# Minibinder variants against a thiamine pyrophosphate enzyme domain

The target is the thiamine pyrophosphate enzyme N-terminal TPP-binding domain-containing protein from the Terrabacteria group.

Target sequence: MQHANFHQQTTLAKGIFERGFTFVTGVPDSEFKTLITELEANELGKRYVLATREDNAVSLAVGAYLAGERPLVFMESSGIGNAVDVLTSLAITYEIPMVLFIAWAGYKGRDVVHHNAIGEPLKPLLDVLGIESIDVVLDEHDPNSLLDIIEKALELANAQSSPVAVLGIPKKFAEGDF

Starting binder: DDEEKFAELFKKLSKKHHPEPVDQLVEYFIQYYKIIADKDDDDDDDDDDDDGEYTDEEILEKLVEALERLLERLK

Predicted starting complex, target first:
């Protein structure tokens, strides 16, 4: 009499679409392995497109928004530098809402050496660009807490007509904050 | 007459903003439909009608509608 788990449980990928997003793109990172596996395993078809570069992912989200989609773009934090041009010249300038789901590489210096340089500057960089951000700890065993924050970010992006970031703190880096 | 509407909308957006970003918006809009068409079913080889893709006319109509919405929001 046990129900199948995927009928009774939400996954991050499924929850994203249930919370009002219609299109997902992004650039792979180790923190997104479970999400990407879920997206590829589903019958999402054209609702999910994997990108090779972060500026291309944001560019596709701009086009998708104009076409009527509600996009989410995932990337790791160093990808923001790659996407500054399209974020400023197109997304912000033309008031295009989207959610940037960012894996926070270098959080509090608790990452590998070459990732730590972006850790502290991430928030100041977003602040200078005028991109509001909301922090969340990435816990793959509690997708609903993450989905609540991602949905809040979508609401904020729509209200402000601008990109909003969700800064995902890798759980292994967050454990030192307790 | 979607071609004439597009040309008018392009000019209006270009007067408020430089033409290069408007060209990029159009390019990324069209790119979205070409990517989505490639992910859709295109294995329908025996059909005389070409139903698996968006035609240039369909994309242009959608582009006109999108630019109208964008221009209205940017007031």
């Amino acid at each position: 009499m046990q129900h199948a788990n995927f009928h009774q449980q939400t996954t991050l990928a499924k929850g994203i679409f249930e919370r009002g997003f219609t299109f997902v793109t992004g650039v792979p990172d180790s923190e997104f392995k479970t999400l990407i596996t879920e997206l590829e395993a589903n019958e999402l078809g054209k609702r999910y497109v994997l990108a090779t570069r972060e500026d291309n992912a944001v560019s596709l989200a701009v086009g998708a928004y104009l076409a009527g989609e509600r996009p989410l773009v995932f990337m790791e934090s160093s990808g923001i530098g790659n996407a500054v041009d399209v974020l400023t010249s197109l997304a912000i300038t033309y008031e295009i809402p989207m959610v940037l789901f960012i894996a926070w590489a270098g959080y509090k210096g608790r990452d590998v050496v070459h990732h730590n340089a972006i850790g502290e500057p991430l928030k100041p960089l977003l602040d200078v660009l005028g991109i509001e951000s909301i922090d969340v700890v990435l816990d793959e065993h509690d997708p609903n807490s993450l989905l609540d924050i991602i949905e809040k970010a979508l609401e904020l992006a729509n209200a402000q007509s601008s990109p909003v970031a969700v800064l995902g703190i890798p759980k292994k880096f967050a454990e030192g904050d307790f | 007459d979607d071609e004439e509407k597009f040309a008018e909308l392009f000019k209006k957006l270009s007067k408020k903003h430089h033409p290069e970003p408007v060209d990029q918006l159009v390019e990324y809009f069209i790119q979205y439909y070409k990517i989505i068409a490639d992910k859709d079913d295109d294995d329908d080889d025996d059909d005389d009608d070409d139903d698996g893709e968006y035609t240039d006319e369909e994309i242009l109509e959608k582009l006109v509608e999108a630019l109208e919405r964008l221009l209205e929001r940017l007031k």

All structures and binding outcomes here are computed predictions, not measurements.

## The edges of the interface

The first variant, H17F, replaces a histidine in binder helix 1 that rests against target Tyr94. The predicted verdict is essentially unchanged binding. Phe17 keeps that contact and adds target Thr93, while binder Lys39 meets target Val49, but neither addition brings a clear benefit. The starting binder remains the working design.

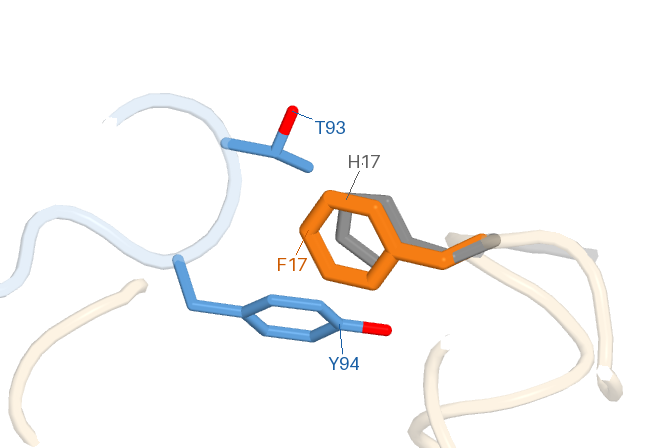
H17F beside target Thr93 and Tyr94, with the old side chain gray, the new one orange and target residues blue. The close-ups each come from a single predicted structure, whose polar contacts are dashed; the text goes by what most predictions agree on, which may be fewer bonds.

R73L replaces an arginine in binder helix 3 that lies against target Tyr65 and hydrogen-bonds to the backbone of target Glu95. The binder bearing it is predicted to engage the target less tightly than the working design does. Leu73 only grazes those residues, probably because it lacks arginine's reach, and its side chain cannot donate a hydrogen bond. Arg73 stays.

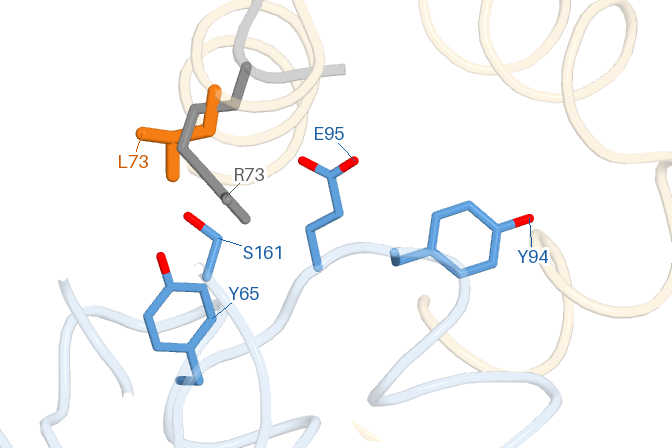
R73L with target Tyr65, Tyr94, Glu95 and Ser161.

Y33F removes the hydroxyl from a tyrosine in binder helix 2 that touches target Ala67. Modelled engagement stays about level. Phe33 makes the same contact, suggesting that the hydroxyl contributes little, and the substitution is not kept.

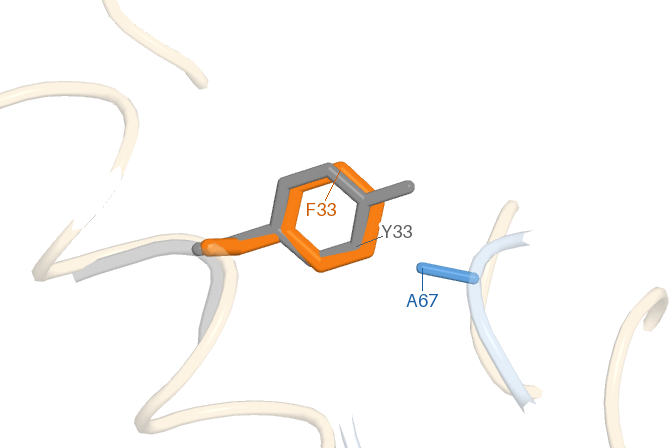
Y33F beside target Ala67.

L74Q puts an amide where a helix 3 leucine leans on target Tyr94 and Glu95. The computed verdict is little change in binding. Gln74 trades that packing for a hydrogen bond to the Tyr94 backbone, and the two may be worth about the same. The working design keeps Leu74.

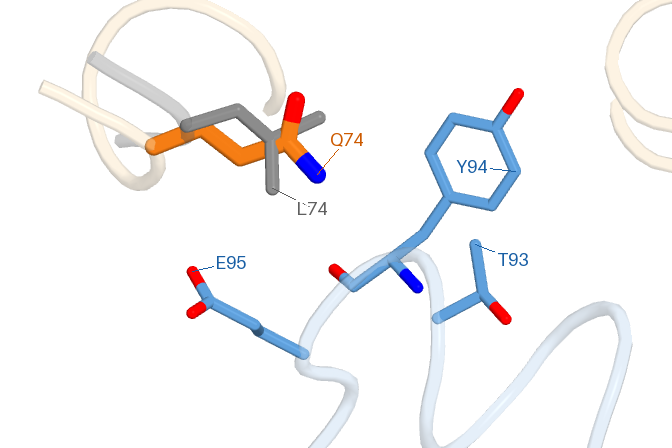
L74Q with target Thr93, Tyr94 and Glu95.

## Along binder helices 2 and 3

L70F enlarges a helix 3 leucine that contacts target Leu66. This variant is expected to hold the target less tightly than the working design, and it is set aside. Phe70 touches both Leu66 and target Tyr94, so lost contacts do not explain the decline. A rigid ring may simply be awkward to accommodate here.

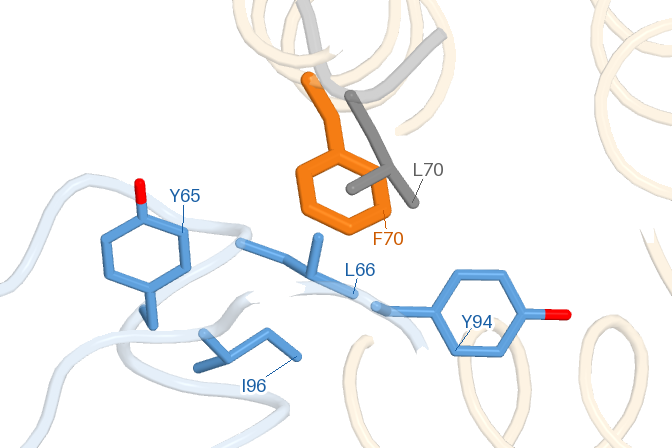
L70F with target Tyr65, Leu66, Tyr94 and Ile96.

I36V shortens a helix 2 isoleucine that sits against target Phe23. Predicted engagement is much as before. Val36 retains Phe23 and also meets target Val49, so either branched hydrophobic residue seems adequate. Ile36 is retained.

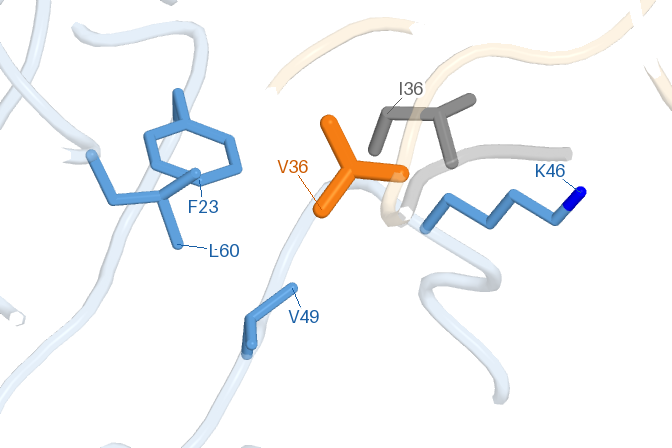
I36V with target Phe23, Lys46, Val49 and Leu60.

Q24I replaces a helix 2 glutamine lying against target Leu90. The modelled verdict is roughly unchanged binding. Ile24 still touches Leu90, while binder Tyr28 lets go of it and gains a hydrogen bond to target Asn56. These shifts may offset one another, and Gln24 stays.

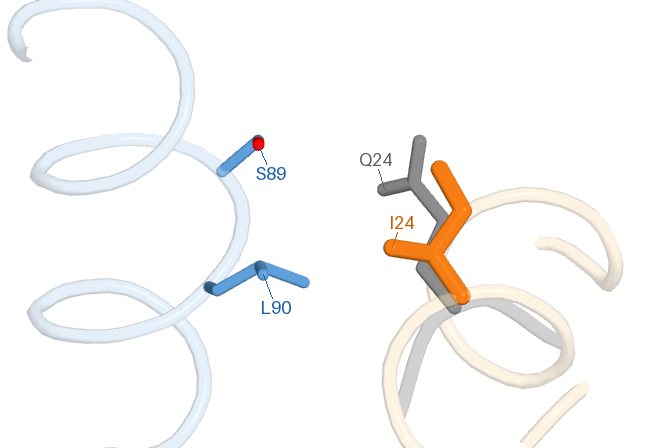
Q24I beside target Ser89 and Leu90.

## Around target Leu66 and Tyr94

L25T alters a helix 2 leucine that nestles among target Leu66, Leu90 and Tyr94. The resulting binder is predicted to engage far less tightly than the working design, and it is dropped. Thr25 hardly reaches any of them, and binder Tyr32 loses target Gly63, although the backbone of binder Val22 gains a hydrogen bond to Tyr94. A short, polar side chain probably leaves this hydrophobic patch poorly filled.

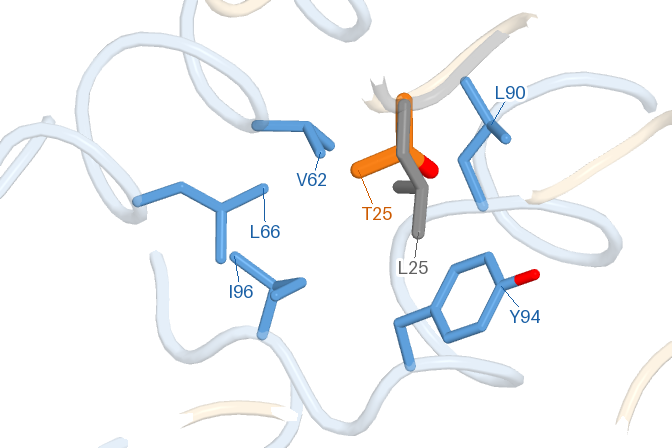
L25T with target Val62, Leu66, Leu90, Tyr94 and Ile96.

L70D introduces a negative charge at the binder leucine that contacts target Leu66. Computed engagement falls sharply. The variant cannot be placed reliably on the target, so its contacts are unknown, but stripping water from a carboxylate against a nonpolar surface is likely to be costly. Leu70 stays.

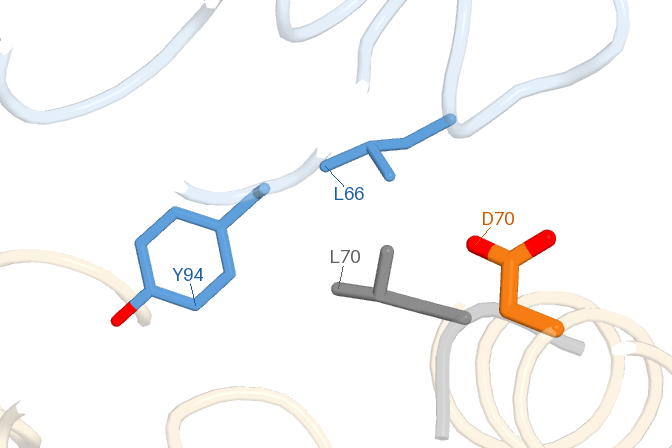
L70D laid onto the earlier design's pose, beside target Leu66 and Tyr94.

L70M gives the same leucine, next to target Leu66, a flexible, unbranched replacement. The predicted verdict is about equal binding, and the working design is unchanged. Met70 rests on target Tyr94 instead of Leu66. Taken with the phenylalanine and aspartate results, this suggests that position 70 suits a medium-sized, adaptable hydrophobic side chain.

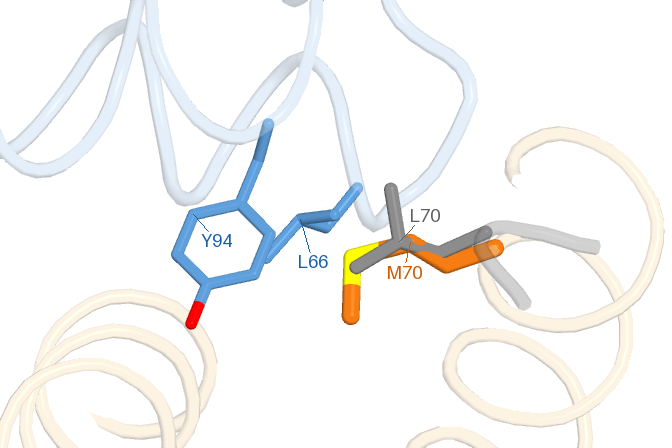
L70M beside target Leu66 and Tyr94.

L25Y places an aromatic ring where the binder's leucine meets target Leu66, Leu90 and Tyr94. This binder is modelled as engaging much more weakly than the working design, and it is discarded. No dependable arrangement of the complex emerges. Tyrosine may be too large for the space, which would mean that position 25 can be overfilled as well as underfilled.

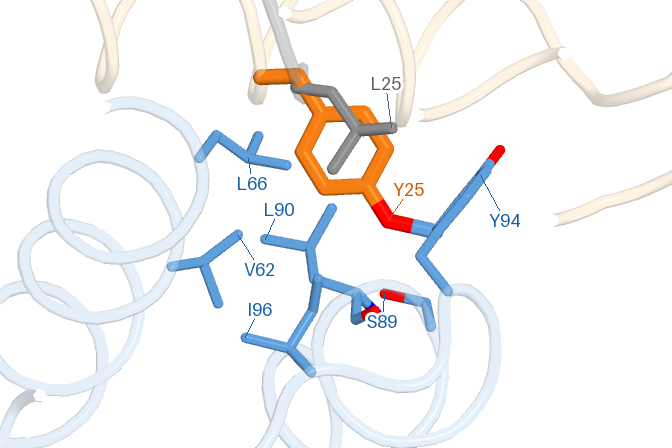
L25Y with target Val62, Leu66, Ser89, Leu90, Tyr94 and Ile96.

R69Y replaces a helix 3 arginine that hydrogen-bonds to the backbone of target Leu66. Expected engagement holds roughly steady. Tyr69 loses the bond and only brushes target Tyr65, while binder Lys39 meets target Val49, as in several other neutral variants. Binder Arg69 is kept, though it appears more dispensable than Arg73.

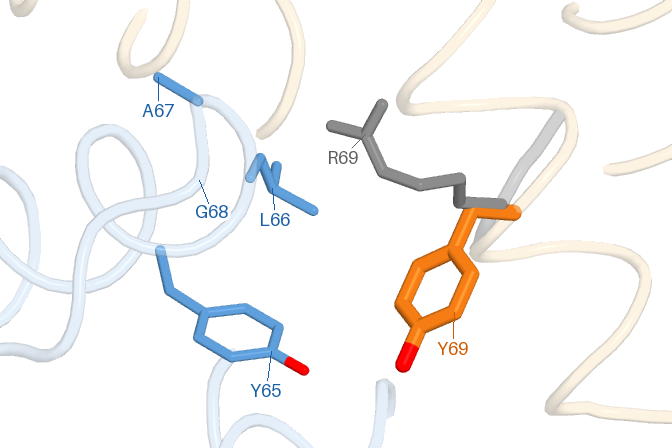
R69Y with target Tyr65, Leu66, Ala67 and Gly68.

## The binding face of helix 2

Y32L replaces a binder tyrosine that spreads across target Phe23, Gly63, Ala64, Ala67 and Glu69 and hydrogen-bonds to that glutamate. The computed verdict is greatly reduced binding, so Tyr32 stays. The variant's placement is too uncertain to read contacts from. Glycine and alanine leave room for a broad ring, and leucine probably cannot cover that surface, nor can it supply the hydroxyl. This substitution alone cannot tell us which loss matters more.

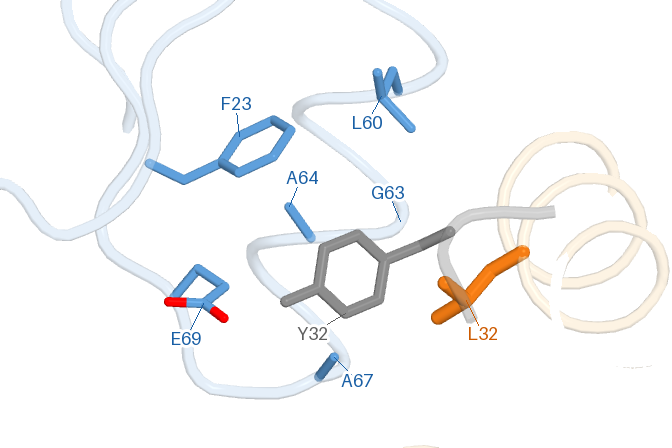
Y32L laid onto the earlier design's pose, with target Phe23, Leu60, Gly63, Ala64, Ala67 and Glu69.

L25V shortens the binder leucine between target Leu66, Leu90 and Tyr94 while keeping it nonpolar. The variant is predicted to bind less tightly than the working design and is not kept. Of those partners, Val25 retains only Tyr94. Binder Tyr28 also loses Leu90 and binder Arg73 loses target Tyr65, although the Val22 backbone again bonds to Tyr94. The decline is milder than with the similarly sized threonine, suggesting that both hydrophobicity and leucine's length count.

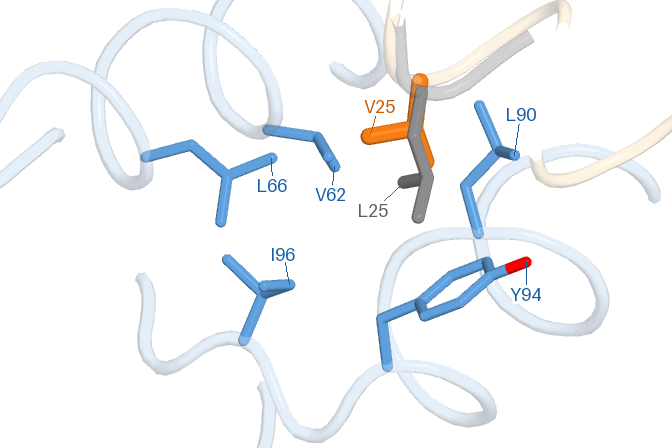
L25V with target Val62, Leu66, Leu90, Tyr94 and Ile96.

Y33L removes the ring from the binder tyrosine that touches target Ala67. Modelled engagement strengthens, and this variant becomes the working design. Leu33 makes only glancing contact with Ala67, so direct contacts do not account for the gain. Since phenylalanine was neutral, shedding aromatic bulk may let the helix settle better, or leucine may favor the binder's own fold.

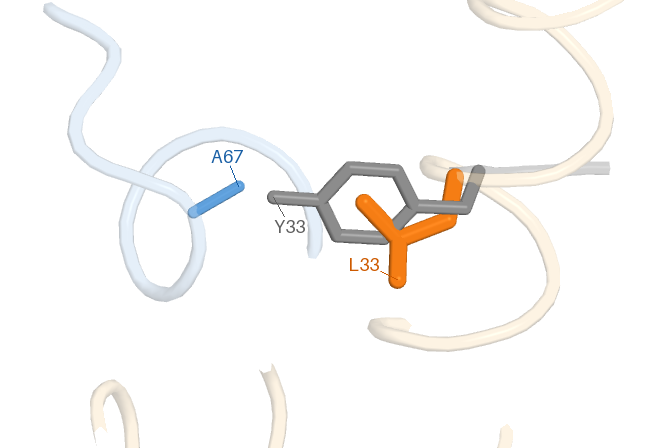
Y33L beside target Ala67.

P21T, made on the Y33L background, replaces a binder proline that rests against target Tyr94. The predicted verdict is improved binding over the working design, and the substitution is carried forward. Thr21 keeps the Tyr94 contact, adds a hydrogen bond to it and also touches target Leu90. Threonine offers a hydroxyl alongside a methyl group, a plausible match for a site that combines tyrosine and leucine.

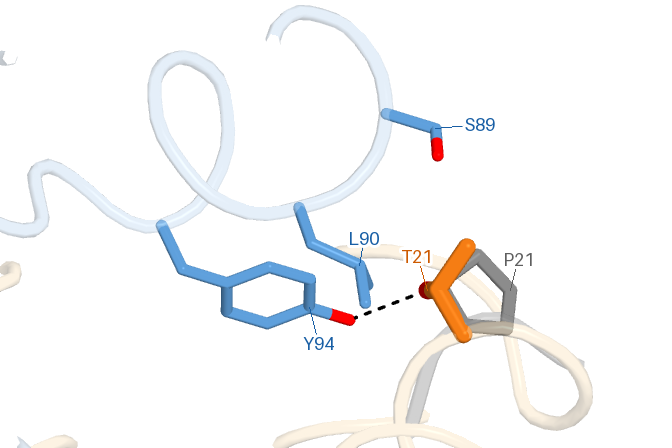
P21T with target Ser89, Leu90 and Tyr94.

## What this target wants

The best design overall is Y33L/P21T, which is predicted to bind far better than the starting binder.

Final binder: DDEEKFAELFKKLSKKHHPETVDQLVEYFIQYLKIIADKDDDDDDDDDDDDGEYTDEEILEKLVEALERLLERLK

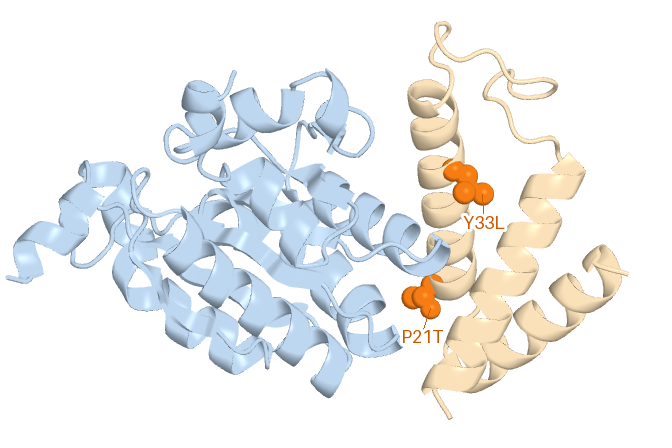
The whole final complex, with the target pale blue, the binder pale orange and the side chains changed from the start, Y33L/P21T, as orange spheres.

The final interface is confidently modelled. Beyond the substituted sites, binder Tyr32 and Ile35 now touch target Leu60, and binder Arg73 adds a hydrogen bond to target Tyr65. Binder Lys39 lies against target Lys46 and Val49 and bonds to the backbone of target Gly45 and Tyr48.

The predictions favor a binder that covers the target's Leu66, Leu90 and Tyr94 patch with closely fitted hydrophobic side chains: leucine at binder position 25, and leucine or methionine at 70. They also favor tyrosine at 32, lying over target Gly63 and Ala64 and bonding to target Glu69, and arginine at 73, reaching target Tyr65 and the Glu95 backbone. Threonine is preferred to proline at 21, and leucine to an aromatic residue at 33.

Binder positions 17, 24, 36, 69 and 74 each tolerate the one alternative tried. Binder Tyr28 and Phe29 also line the interface, but their importance is untested. The changes to avoid, according to the predictions, are shorter, polar or bulky aromatic residues at 25, a negative charge or a rigid ring at 70, and leucine in place of Tyr32 or Arg73.